# Side-chain substitutions in a minibinder for a Brevibacillus thermoruber thioesterase

The starting design was a helical minibinder of 68 residues, modelled against a thioesterase family protein from Brevibacillus thermoruber.

Target: MSVRPIIRNARRKNSGILPNIPNEYSLSGGDSLYWKQDRRRERGAMGMQHLFDLVVRSTDIDVIGHVNNAKYLEYMEWARFDWMCQQGFTLEELKRRQIMPVVVSIQINYRKELRMLEQVQVRTSVVKIGEKSFVVRHELYNQRDERAADADVTMVMIDAVQRRSVPLPDDLARALADALPSGQASG

Starting binder: SESAYEKVFEARDDPDKLEELMEESKDEDPLLEFLLEKFKEAKESGNEAAMFAIADGAGMVYEFFKSS

This is the structural model for those sequences.
């Protein structure tokens, strides 16, 4: 019943939206160059899955030597932004449209500890699509293909001008529908 | 207002303070009222991950749209 995993010192105040999207140059170090050019999407039994690879950094570790629970959520967030960018919904595009998906609910299971320098793959799939919301599932795997965590994350689309939830843009809804598991269509 | 979101963002590591700030501003911003409702649901169920994610989302709205 501890709340310590949520409490952390300052998040980067001048970067409320962290552009942790891997690219050719930055983030996760040299290993990310391979992953930026590689398999960001794979079709499987769970429908289209987005694959996002990272390495646990020394700054991600708590005093016990394990990844802080809040970092699991950040890894999932990085994967979501990477996937959105692949679909054309970059932060620049979302700002131009003055919309943004935000998390309003998350159900997570922490199954195994992650430690410094472990290789982690976040696998993301679409579970459900609503009018103004959608649910994605994240699964975190370590380098031994053991599942360290899994979560269902509910996102709601927000319009900055109206200050309220709004329907998903048609193109985003279509991209989400294309990612649903085989034999299941929303709607 | 954007000032309310800034206060919420700065308090994101303190869930009791965060809830208090959102309560103070909910009548002025229907998005904060909505987020507060979801935050309370998470708190009542002991869902730390949801509380953190909702707080972080409020902060992202602040940072992302403060100059829109």

The binder's fourth helix lay across a largely hydrophobic surface, from target Ala70 and Leu73, past the strand carrying Val103 and Val104, to the patch around Met100. Its third helix covered target Val104, Val156 and Ile158, and binder Asp29 formed a salt bridge with target Arg163.

All structures and binding effects here came from prediction, with no laboratory measurement behind them. Each variant was compared with the baseline, meaning the best design up to that point.

## The fourth helix and its neighbors

Changing binder Asp13 to His and Phe64 to Ser was predicted to weaken binding greatly. Asp13 had touched target Arg8, while Phe64 had nestled among target Ile17, Leu91, Leu94, Lys95 and Met100. The variant could not be placed reliably. A small polar serine probably left that greasy patch uncovered, though His13 may have contributed.

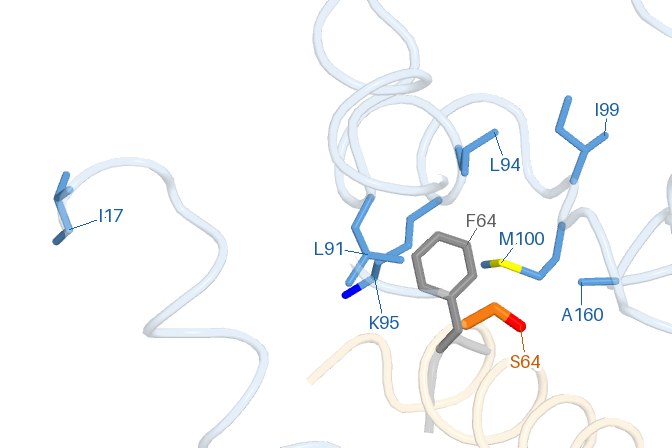
Binder Phe64 to Ser near target Leu91, Leu94 and Met100, with the old side chain gray, the new one orange and target residues blue. These views use one predicted model apiece and draw its polar contacts as dashes; a bond that most other predictions lack is treated as absent in the text.

Phe52 to Trp with Phe65 to Leu was expected to help, and became the baseline. The larger indole kept target Ala70 and Leu73 and also reached Glu74. Leu65 only grazed target Ala160 and Arg163, but the binder shifted, and its Phe64 picked up target Gln98 and Ile99, former partners of Phe65, while losing Leu91. Either substitution could have driven the gain.

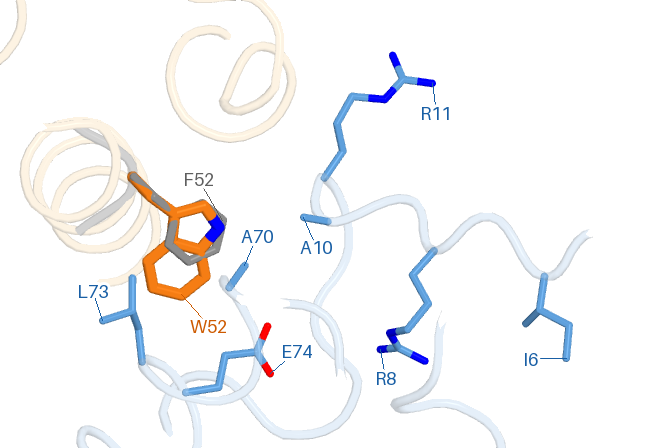
Binder Phe52 to Trp beside target Ala70, Leu73 and Glu74.

A large predicted weakening followed Glu63 to Asp and Phe64 to Gly. No dependable binding mode emerged. Glu63 had rested on target Ile17, and Phe64 on the patch around Met100. Glycine offers no side chain for that patch and tends to destabilize helices, making it the likelier cause.

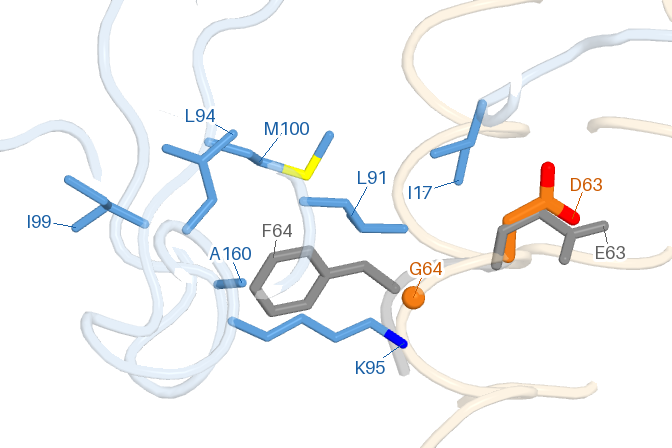
Binder Phe64 to Gly and Glu63 to Asp, overlaid on the earlier pose, near target Ile17, Lys95 and Met100.

Ala50 to Met together with Ile54 to Met was expected to hurt badly. The original residues had only brushed the target strand from Val103 to Ile106, and the variant's placement was uncertain. Light contact need not mean spare room: two long side chains may have crowded the strand.

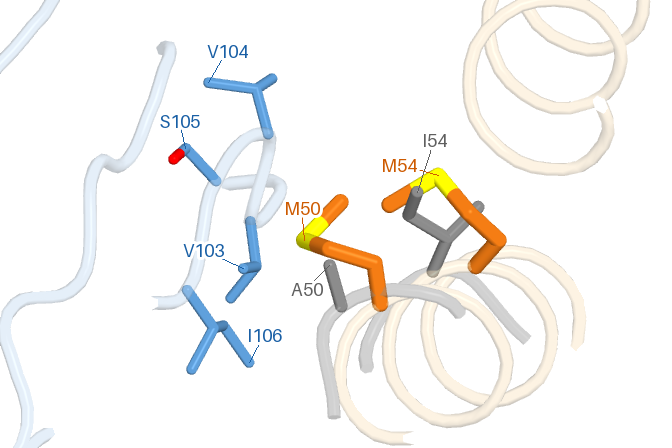
Binder Ala50 to Met and Ile54 to Met along target Val103 to Ile106.

The variant with Lys38 to His and Asp56 to Arg was predicted to strengthen binding, and both substitutions were kept. His38 stayed against target Val104, as the lysine had. Asp56 had paired with target Lys13 but sat near the like charge of Glu77. In a shifted pose, Arg56 formed a salt bridge with Glu77 instead. Turning repulsion into attraction was the plausible explanation, although it was not tested alone.

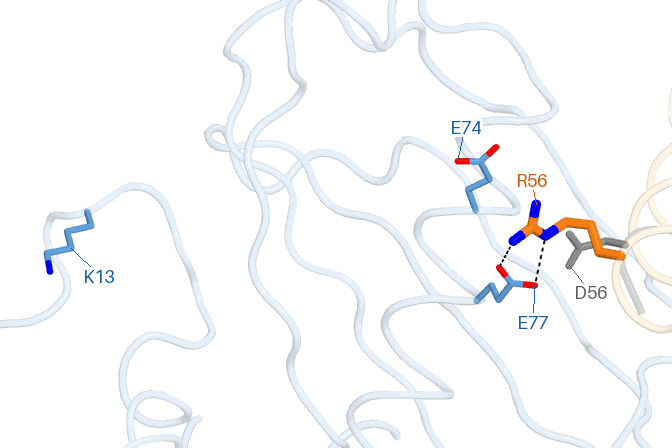
Binder Asp56 to Arg with target Lys13, Glu74 and Glu77.

With Ala49 to Val and Phe64 to Leu, predicted binding weakened sharply. Ala49 had fitted against target Leu73 and Ile106, and Phe64 against the Met100 patch, but the new complex had no trustworthy pose. Branched valine may have been too bulky at 49, or leucine the wrong shape at 64.

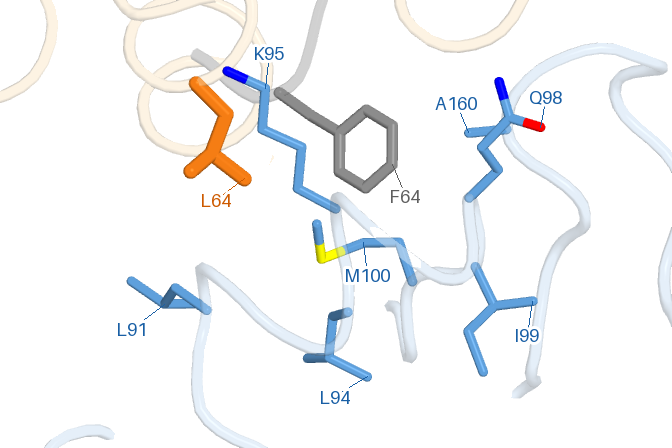
Binder Phe64 to Leu among target Leu94, Lys95, Gln98 and Met100.

Arg56 to Lys plus Val61 to Leu left predicted binding about the same, so the baseline stood. Lysine preserved the salt bridge to target Glu77, suggesting that either positive residue could serve. Leu61 added target Val102 to the existing Met100 contact, while binder Leu31 lost its backbone hydrogen bond to target Arg163.

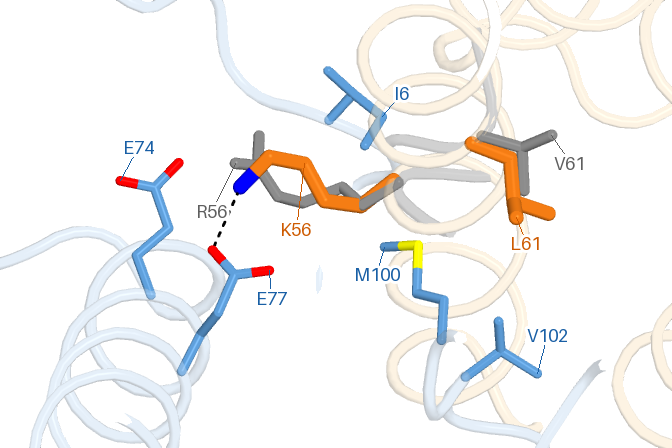
Binder Arg56 to Lys and Val61 to Leu near target Glu77, Met100 and Val102, with the old binder overlaid on the new pose.

Little change was expected from Phe64 to Met and Leu65 to Phe, and neither was retained. Met64 held target Leu94, Lys95 and Met100 and reached Leu91, while Phe65 took over Gln98 and Ala160. The two hydrophobic residues seemed to divide much the same surface differently.

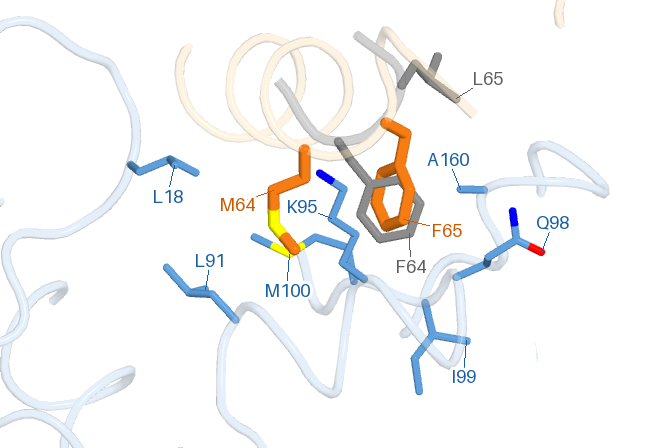
Binder Phe64 to Met and Leu65 to Phe near target Lys95, Gln98 and Met100, with the old binder overlaid on the new pose.

## Along the target's strands

Leu31 to Asp, combined with Met60 to Phe, was predicted to weaken binding severely. Leu31 had lain against target Ile158 and Arg163, with a backbone hydrogen bond to the latter. Asp31 touched target Arg163 and Arg164 but lost both Ile158 and that bond. Phe60 kept target Phe81 and lost Glu77. Nearby positive charges apparently could not compensate for the lost packing.

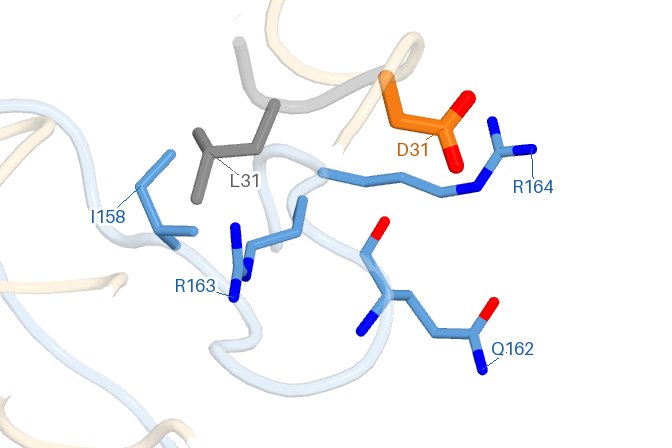
Binder Leu31 to Asp beside target Ile158, Arg163 and Arg164.

Ala50 to Phe and Ile54 to Val were expected to hurt. The new ring spread over target Val103, Val104 and Ser105, but Val54 lost its hold on target Val104. Binder His38 also left Val104, and binder Phe34 left target Val156 and Ile158. The ring may have gained its contacts by wedging the third helix away.

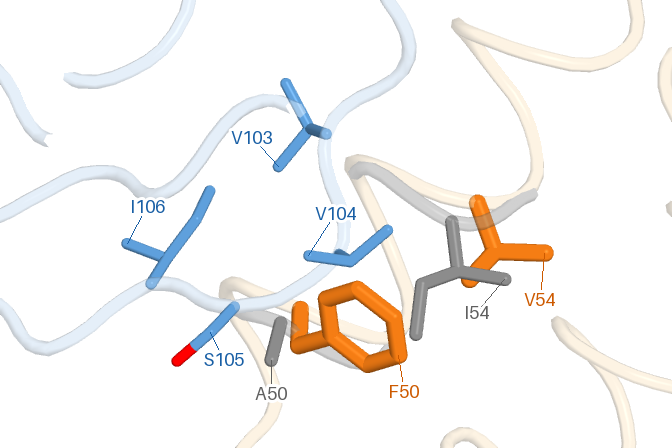
Binder Ala50 to Phe and Ile54 to Val facing target Val103 to Ile106.

Ala53 to Gly with Phe64 to Val was predicted to strengthen binding, giving a new baseline. Gly53 only skimmed target Val103 and Ile106, where alanine had packed. Val64 gave up target Leu94 and Ile99 but kept Lys95, Gln98, Met100 and Ala160. The binder shifted, bringing its Val61 and Leu65 against target Ala160. Smaller side chains may have let the helix seat better, though the contacts did not explain why this pair fared so differently from the one containing Leu64.

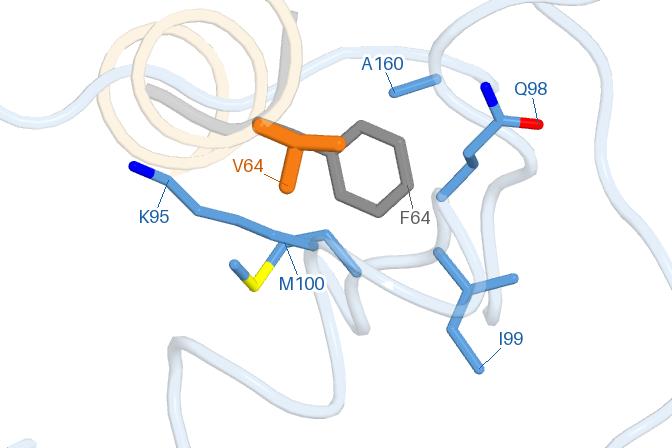
Binder Phe64 to Val near target Gln98, Met100 and Ala160, with the old binder overlaid on the new pose.

Ala50 to Ser and Gly57 to Ser made no appreciable predicted difference and were dropped. Both positions had scarcely touched the target. Ser50 now hydrogen-bonded to the backbone of target Ile106, and Ser57 to that of Val103 while contacting Val102. However, the pose moved and binder Val61 lost target Ala160. New hydrogen bonds also replace bonds to water, which can limit their benefit.

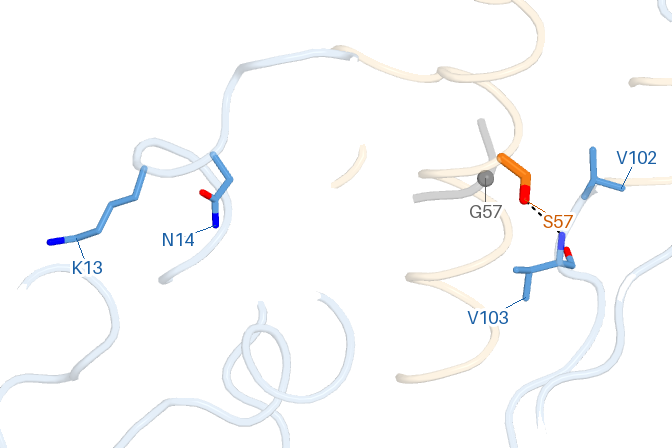
Binder Gly57 to Ser next to target Val102 and Val103.

## Around target Arg163 and Ala160

Replacing Ala4 with Asp and Asp29 with Lys was expected to hurt greatly. Position 4 made no lasting target contact in either form. Asp29 had formed a salt bridge with target Arg163, whereas Lys29 found no stable partner and the binder moved. The charge reversal was the probable cause.

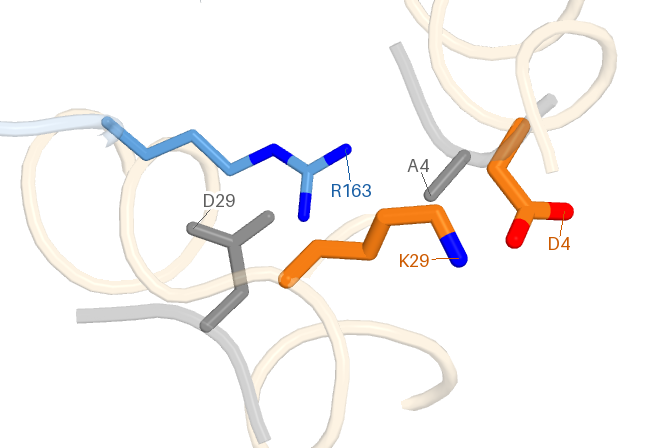
Binder Asp29 to Lys and Ala4 to Asp, shown with target Arg163.

Stronger binding was predicted for Ala50 to Thr with Val61 to Leu, and this became the baseline. Where alanine had made only glancing contact, Thr50 rested on target Ser105 and hydrogen-bonded to the Ile106 backbone. In the adjusted pose, Leu61 extended from target Ala160 to Val102 and Ile158. Variants containing Ser50 or Leu61 had earlier been neutral, so the gain may have depended on threonine's extra methyl, the pairing or the altered seating.

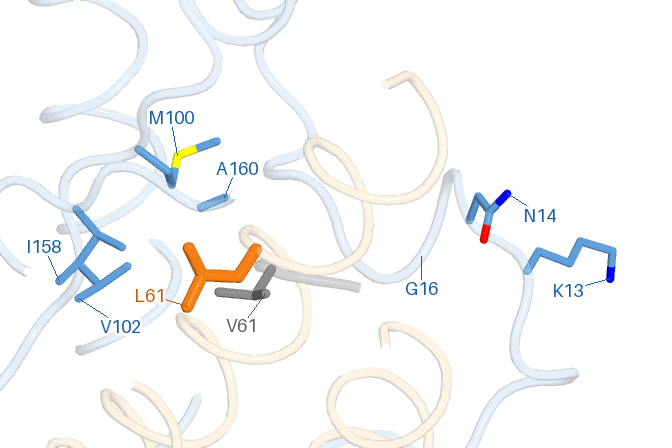
Binder Val61 to Leu among target Val102, Ile158 and Ala160.

Arg12 to Val and Leu31 to Trp were predicted to weaken binding substantially. Val12 just reached target Ile7, where arginine had had no steady partner, and Trp31 kept target Ile158 and Arg163. Contacts appeared with target Ile6 and Ile7, but binder Glu63 lost its salt bridge to target Lys95, Val64 lost target Ala160, and Leu65 lost target Arg163. The bulky indole may have displaced the end of the fourth helix.

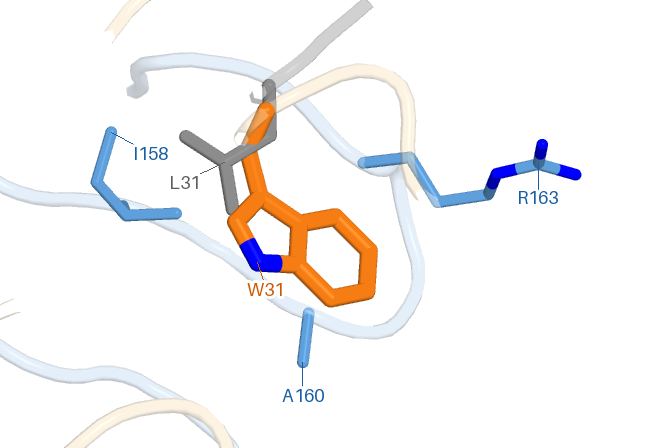
Binder Leu31 to Trp near target Ile158, Ala160 and Arg163.

Phe9 to Ile alongside Pro30 to Leu was expected to do considerable harm. Position 9 stayed clear of the target. Pro30 had sat against target Arg163, which Leu30 hardly reached in the shifted pose. Proline may have shaped the start of the third helix, or Phe9 supported the binder's fold; contacts alone did not account for so large a loss.

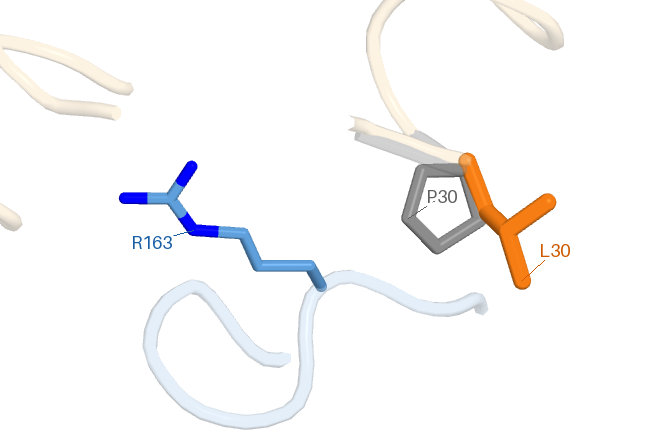
Binder Pro30 to Leu beside target Arg163.

Predicted binding was essentially unchanged by Ser1 to Thr and Leu65 to Met, so the baseline remained. Thr1 grazed target Arg163 as serine had, and Met65 met target Ala160 and Arg163 as leucine had, consistent with two conservative swaps.

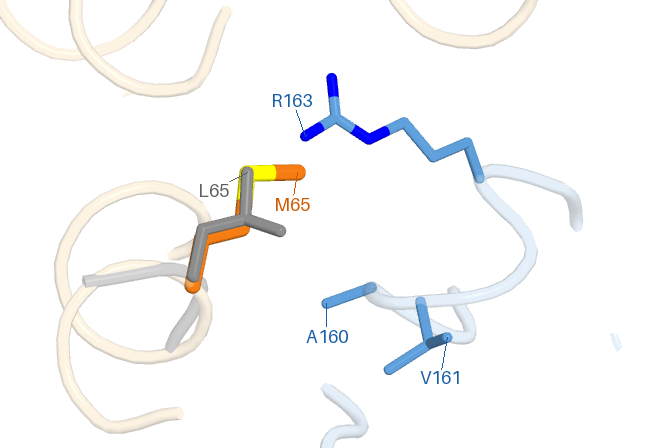
Binder Leu65 to Met near target Ala160, Val161 and Arg163.

## What the predictions favor across the interface

The best design overall was the baseline established by Thr50 and Leu61, which also carried His38, Trp52, Gly53, Arg56, Val64 and Leu65. It had a confidently modelled interface and was predicted to bind far more strongly than the start.

Final binder: SESAYEKVFEARDDPDKLEELMEESKDEDPLLEFLLEHFKEAKESGNEATMWGIARGAGMLYEVLKSS

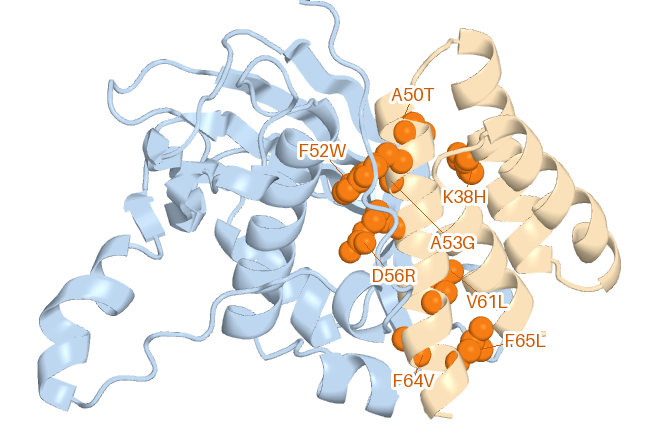
The final complex, with the target pale blue, the binder pale orange and side chains differing from the start as orange spheres.

Because substitutions came in pairs, individual preferences remained inferences. The predictions favored a hydrophobic face of carefully sized side chains: binder Trp52 over target Leu73, Met60 at target Phe81 and Met100, and Leu61, Val64 and Leu65 around target Ala160. Binder Leu31 and Phe34 covered target Ile158, Val156 and Val104. Near the Val103 to Ile106 strand, small residues were favored: Ala49, Gly53 and a Thr50 able to hydrogen-bond to the backbone.

Complementary charges framed this face, with binder Asp29 opposite target Arg163, Arg or Lys at 56 opposite target Glu77, and Glu63 opposite target Lys95.

The predictions argued against variants with Met or Phe at 50, Asp or Trp at 31, Lys at 29 or Leu at 30. Position 64 accepted Phe, Met and Val, while variants carrying Ser, Gly or Leu there fared badly, so hydrophobicity alone was no guarantee of a good fit.